The target was an ArsR family transcriptional regulator from bacteria.

Target sequence: MMYRVFGESPTIKIVEWMLANQEFDHAISEIASGTELNIATTKRNFEPLVAHGVVKVSRILRKDSLYVLDLQNRCTKAIIEFDKQIAKCCENEPEDTV

Starting minibinder sequence: SLLKRLKRIAKKVFIKAVKKVQDEKGYLASDVAKMSEKEFEKETEKAMKEMGIENKKEIKIIKIFVKKIFRKFKKMINPGNQ

Predicted structure:
């Protein structure tokens, strides 16, 4: 629920989407489609997540690298905990969306 | 409660079914999301059999929850196809 505090930047959209879909690995094209961002914006905002180890390659399928949240990474764990704490802060607020 | 347990099992069944289809067909998550509910229901049944789920009443309830989870999954993966 980080977007309720920080707004809907492309990076926040990507991270929130991956948190909601963390059970599976995803190609960048799928992340772009799921977040409704164009592919160039997605790639640009995805690069720092790779560089800091928030996401990692899970496998290569045909010619696509598939990514997951790196749950062993210190930054990823901090993001997950932060998202949980923000959700608690928002419990007394109406649902922002729809 | 029984309902909470069956919801938790349904999520595990859903994850197993998706991953099995990905492995067997070389599908991305988005490819699985494009499957019809009837096609995915067959994969749900296979997953439950492999997990040893045999109680007919529980199977019916689990299938209902999996169908709801699959619909949400389709929307999350392919929001432009709604």
């Amino acid at each position: 629920m980080m977007y309720r505090v920080f707004g809907e930047s492309p990076t926040i959209k990507i991270v929130e989407w991956m948190l909601a879909n963390q059970e599976f690995d995803h190609a960048i094209s799928e992340i772009a489609s799921g977040t409704e961002l164009n592919i160039a914006t997605t790639k640009r905002n995805f690069e720092p997540l790779v560089a800091h180890g928030v996401v990692k390659v899970s496998r290569i399928l045909r010619k696509d690298s598939l990514y997951v949240l790196d749950l062993q990474n210190r930054c990823t764990k901090a993001i997950i905990e932060f998202d949980k704490q923000i959700a608690k802060c928002c419990e007394n607020e109406p649902e922002d969306t729809v | 409660s029984l309902l909470k347990r069956l919801k938790r099992i349904a999520k595990k069944v859903f994850i197993k079914a998706v991953k099995k289809v990905q492995d067997e067909k070389g599908y991305l998550a988005s490819d699985v999301a494009k499957m019809s509910e009837k096609e995915f229901e067959k994969e749900t049944e296979k997953a439950m059999k492999e997990m040893g789920i045999e109680n007919k009443k529980e199977i019916k309830i689990i299938k209902i929850f999996v169908k709801k989870i699959f619909r949400k999954f389709k929307k999350m993966i392919n929001p432009g196809n709604q």

Every structure and every effect on binding described here was predicted by computation, and none was measured.

## Candidate 1: Q22V

Q22V compromised predicted affinity relative to the starting design, the first parent. In the binder's first helix, Q22 had grazed target F24, D25 and R59, whereas the shorter valine grazed only R59. Such faint contacts did not clearly explain the loss.

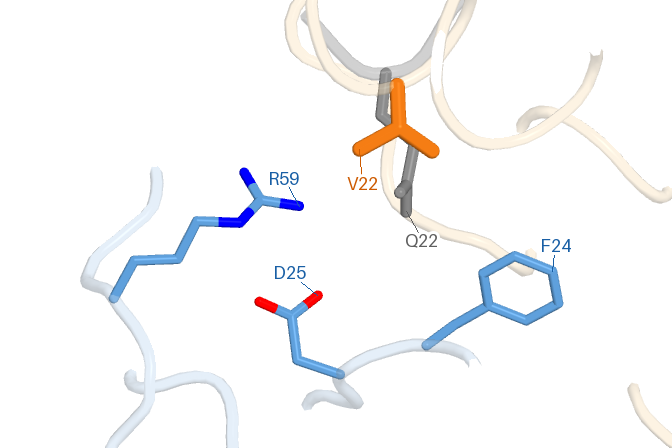
Q22V is shown with the old side chain in gray, the new in orange, and target F24, D25 and R59 in blue. In every panel, a dashed line is a polar contact in that particular model; the text goes by what most predictions agree on, which may be fewer bonds.

## Candidate 2: M76E

Between M76E and the parent, the predicted binding advantage went to the parent. Both residues, in the binder's fourth helix, made a backbone hydrogen bond to target W17. The added negative charge may have been unwelcome near target E23.

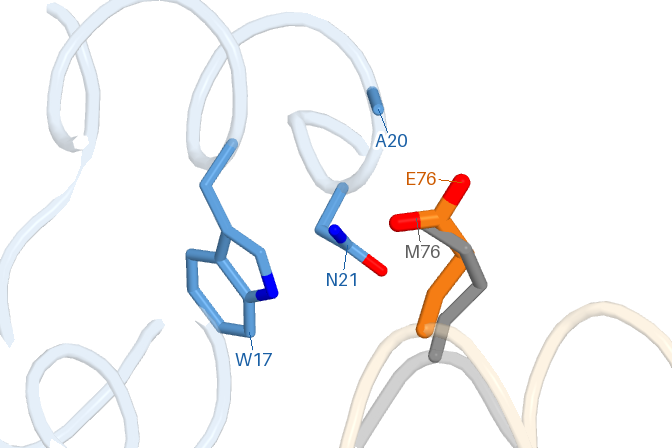
M76E is shown beside target W17, A20 and N21.

## Candidate 3: M76K

M76K was a winner for predicted binding and became the parent. Lysine kept the backbone bond to target W17 and added one to N21. It also packed against target A20, hydrogen-bonded to that residue's backbone and formed a salt bridge with E23. Nearby, binder I77 gained a backbone bond to target W17. Given the result with glutamate, this site appeared to suit a long side chain with a positive tip.

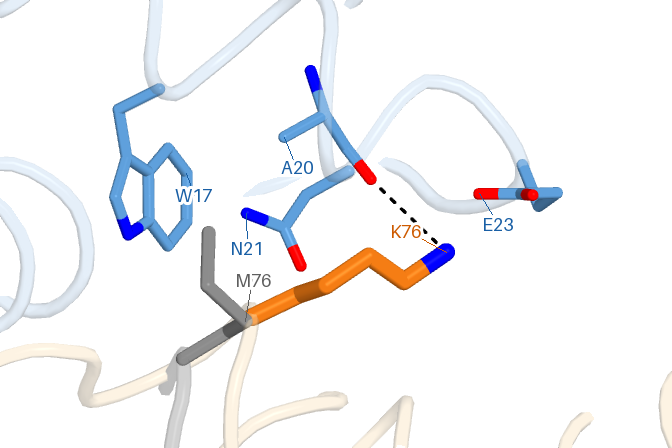
M76K is shown with target W17, A20, N21 and E23.

## Candidate 4: V18M + L28Y

With V18M + L28Y, the binder was expected to bind far worse than the parent. In the first helix, methionine packed against target F24 as valine had. The loop tyrosine kept leucine's contacts and added hydrogen bonds to target D64 and the L61 backbone. However, binder A29 lost target F24, and binder K76 and I77 lost backbone bonds to target N21 and W17, respectively. Extra bulk at either position may have shifted the binder.

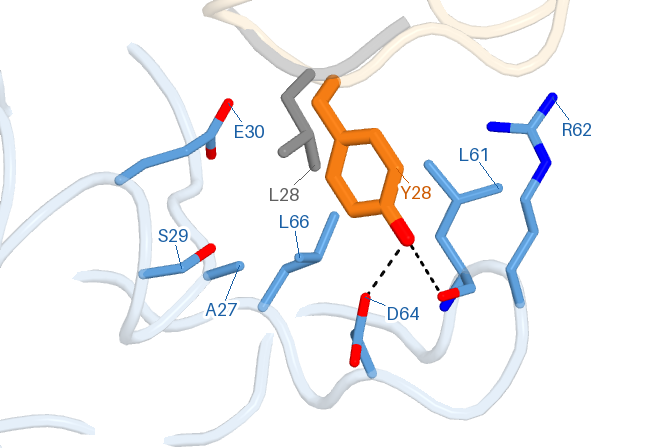
L28Y is shown among target residues including A27, E30, L61, D64 and L66.

## Candidate 5: Q22L

The Q22L variant underperformed the parent in modelled binding. Leucine turned a glancing contact with target F24 into packing, but binder A29 lost its own contact with that ring, and binder K76 lost its backbone bond to target N21. The local gain apparently came at the expense of fit elsewhere.

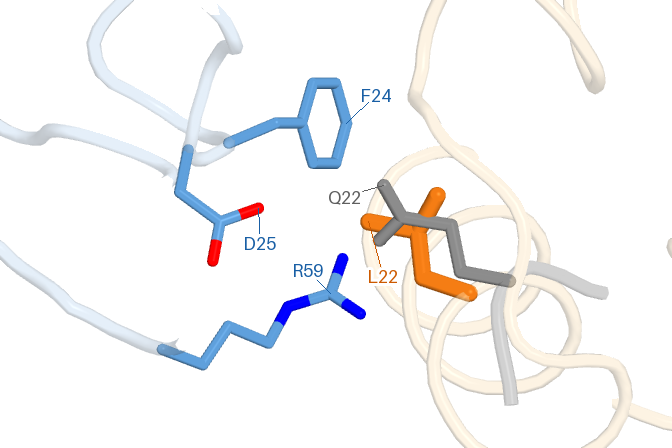
Q22L is shown near target F24, D25 and R59.

## Candidate 6: S30G

S30G left predicted affinity essentially unaltered, and the parent was retained. In the binder's second helix, serine had met target E30 through packing and through side-chain and backbone hydrogen bonds. Glycine kept only the backbone bond, while binder Q22 gained a hydrogen bond to target R59. The hydroxyl thus seemed dispensable, or its loss was offset.

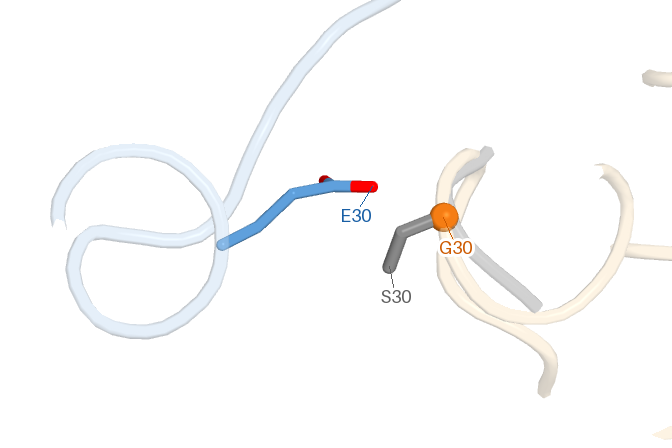
S30G is shown beside target E30.

## Candidate 7: F73K + N78Q

Against F73K + N78Q, the parent held a large advantage in predicted binding. F73, in the binder's fourth helix, had packed against target F24, while loop residue N78 only brushed target S33 and G34. The variant could not be placed reliably on the target. Putting a charge into an aromatic contact was a plausible cause, though neither mutation was tested alone.

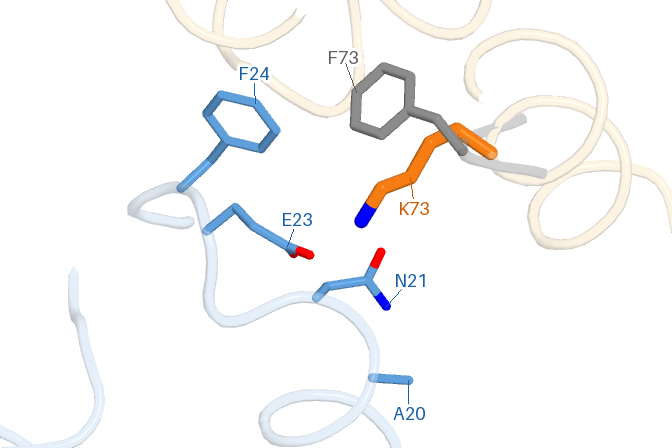
F73K is laid onto the parent's pose near target A20, N21, E23 and F24.

## Candidate 8: I15L + G80K

I15L + G80K lost to the parent on predicted binding. Leucine in the first helix preserved packing against target F24, and the loop lysine packed against target E36, which glycine had scarcely reached. Binder Q22 gained a hydrogen bond to target R59, but binder L28 lost target L66. This candidate alone could not apportion the loss.

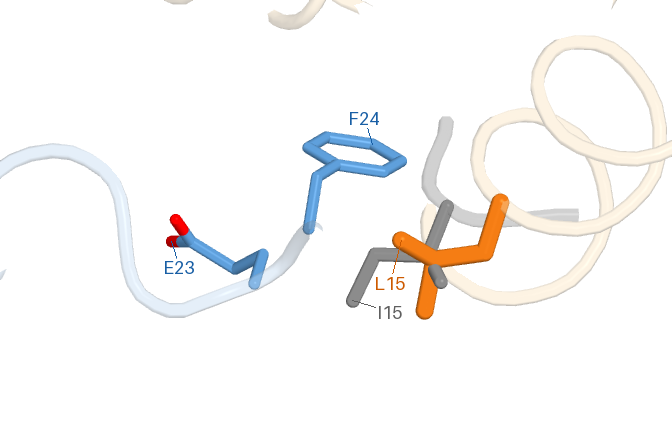
I15L, from the double mutant, is shown with target E23 and F24.

## Candidate 9: I15L

With I15L alone, the binder was also expected to bind worse than the parent. Contact with target F24 persisted, and the same changes at target R59 and L66 recurred, so G80K was not needed for a loss. Isoleucine's branching close to the backbone may have fitted the ring better than leucine's shape did.

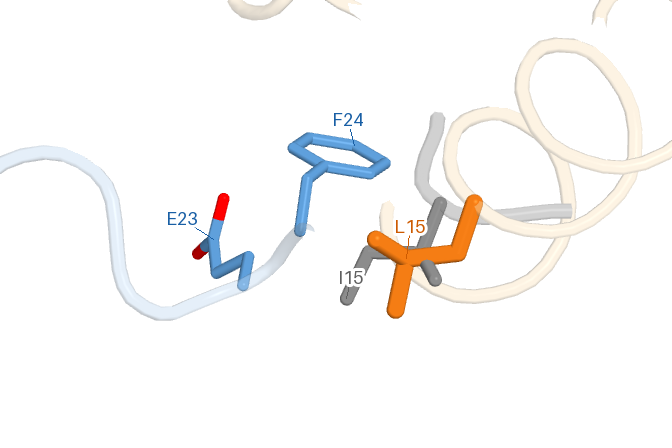
The single mutation I15L is shown with target E23 and F24.

## Candidate 10: F73L

The F73L variant fell far short of the parent in computed binding. Leucine still packed against target F24, yet the backbone bonds from binder K76 to target N21 and from binder I77 to target W17 disappeared. Hydrophobicity alone seemed insufficient, and the larger, flat ring may have held the end of the fourth helix in position.

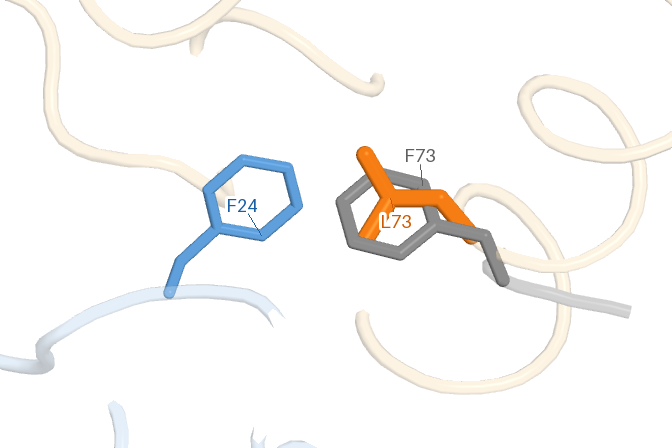
F73L is shown beside target F24.

## Candidate 11: K25A + N78D

K25A + N78D severely compromised predicted affinity relative to the parent. At the end of the first helix, alanine made a backbone bond to target R62, which lysine had only skimmed. The loop aspartate kept a faint contact with target S33 but not G34. These small changes did not explain the loss, although both mutations made the binder more negative opposite a site rich in acidic residues.

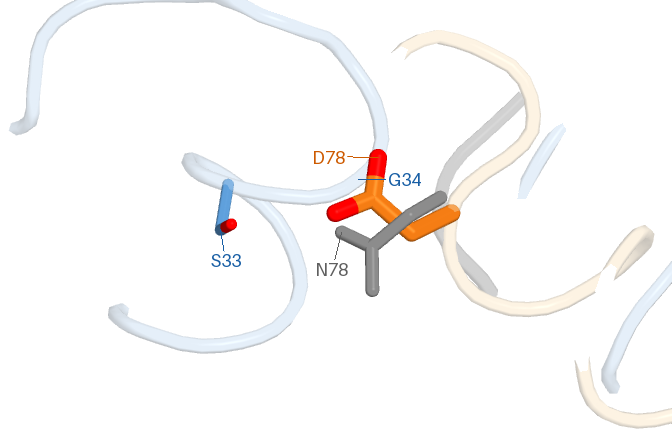
N78D is shown near target S33 and G34.

## Candidate 12: A29S

Between A29S and the parent, predicted binding strongly favored the parent. In the binder's second helix, serine kept the backbone bond to target E30 but exchanged packing against target F24 for a hydrogen bond to the D25 backbone. Binder K76 and I77 again lost their respective backbone bonds to target N21 and W17. A polar bond was apparently a poor substitute for a well-placed methyl group.

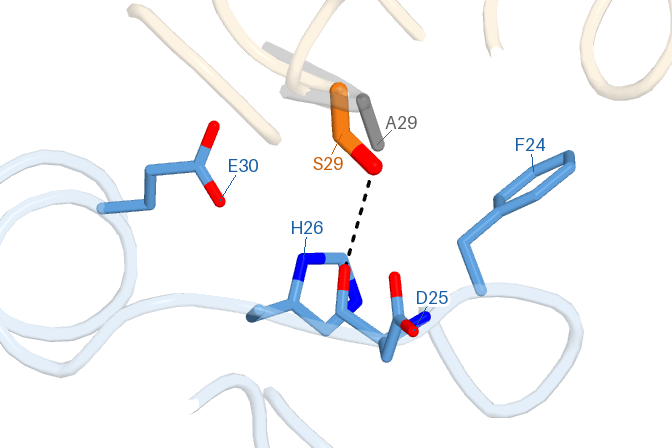
A29S is shown with target F24, D25, H26 and E30.

## Candidate 13: G26A + F73M

G26A + F73M lost heavily to the parent on predicted binding. The binder's loop glycine had lightly touched target L61 and R62, and its F73 had rested against target F24, but the variant had no dependable bound arrangement. Removing the ring, restricting the loop, or both could have been responsible.

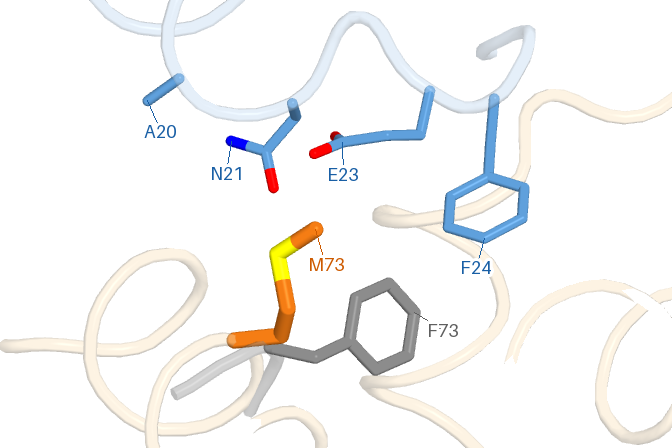
F73M is laid onto the parent's pose beside target A20, N21, E23 and F24.

## Candidate 14: K76I + P79K

With K76I + P79K, the binder was expected to bind far worse than the parent. Isoleucine still packed against target A20 but gave up the hydrogen bonds and the salt bridge to target E23. In the following loop, proline's packing against target G34 gave way to marginal contacts with G34 and E36. The result fitted an important role for binder K76, though losing the rigid proline may also have mattered.

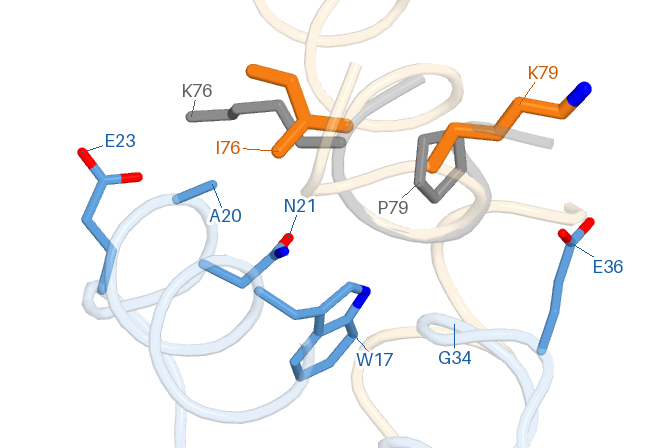
K76I + P79K is shown with target W17, A20, N21, E23, G34 and E36.

## Candidate 15: A29L + I77V

The A29L + I77V variant trailed the parent in modelled binding. Leucine kept alanine's contacts and added packing against target E30, but binder L28 lost target A27 and L66, and binder S30 lost its backbone bond to target E30. In the fourth helix, I77 had touched target W17 and N21, whereas valine made no lasting contact. Crowding at one site and shortened reach at the other were both plausible.

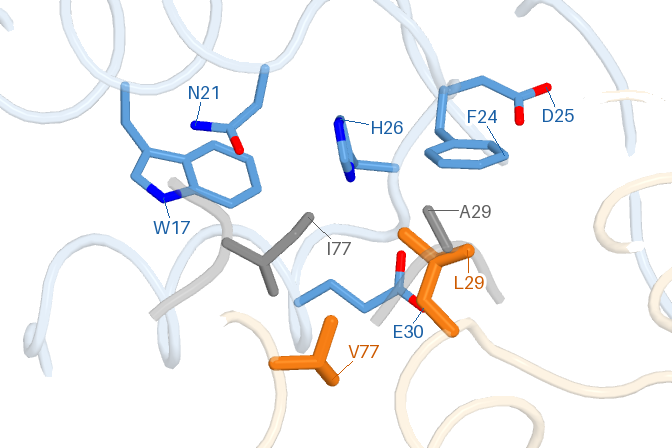
A29L + I77V is shown with target W17, N21, F24, D25, H26 and E30.

## Candidate 16: Q22M + D31E

Q22M + D31E improved predicted affinity over the parent, and both mutations were kept. Methionine packed against target F24, which glutamine had only grazed; its flexible, unbranched chain may have fitted more easily than valine or leucine. In the second helix, aspartate had made no consistent target contact, but the longer glutamate formed a salt bridge with target R62. Neither mutation could be credited separately.

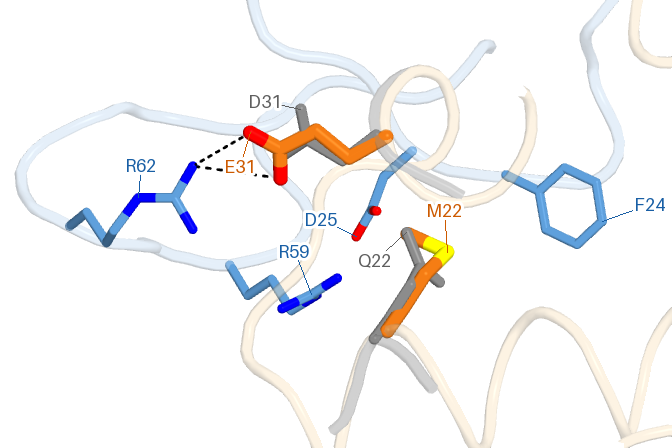
Q22M + D31E is shown with target F24, D25, R59 and R62.

## The resulting design

The best design carried Q22M + D31E + M76K, and its predicted binding was far better than that of the starting design, with a confidently modelled interface.

Final sequence: SLLKRLKRIAKKVFIKAVKKVMDEKGYLASEVAKMSEKEFEKETEKAMKEMGIENKKEIKIIKIFVKKIFRKFKKKINPGNQ

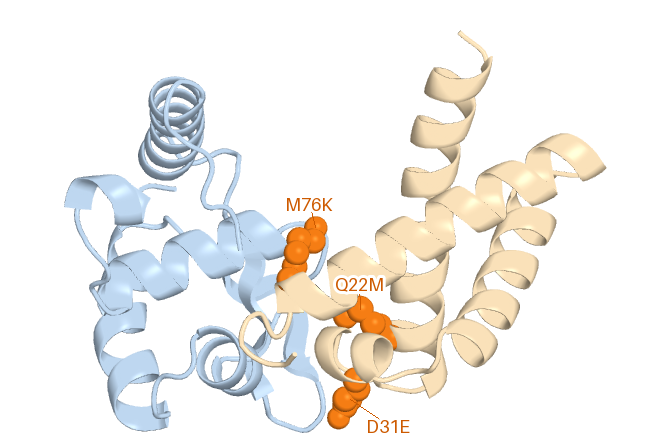
The final complex is shown with the target in pale blue, the binder in pale orange, and side chains that differ from the start as orange spheres.

## What the target wanted

The predictions favored a closely fitted, largely nonpolar enclosure for target F24, built from binder F14, I15, V18, K19, M22, A29 and F73. Single mutations supported isoleucine over leucine at binder position 15, alanine over serine at 29, and phenylalanine over leucine at 73.

Around this center, they favored complementary charges, with binder K11 and K76 facing target E23 and binder E31 facing target R62. Binder I77 supplied nonpolar packing against target W17, and binder L28 against target A27, E30 and L66. The backbone at binder positions 29 and 30 held target E30, with serine and glycine serving about equally at 30.

The predictions argued against glutamate at binder position 76, valine or leucine at 22, and removal of the ring at 73. They also repeatedly disfavored candidates that gained a local contact while giving up backbone bonds to target W17 or N21.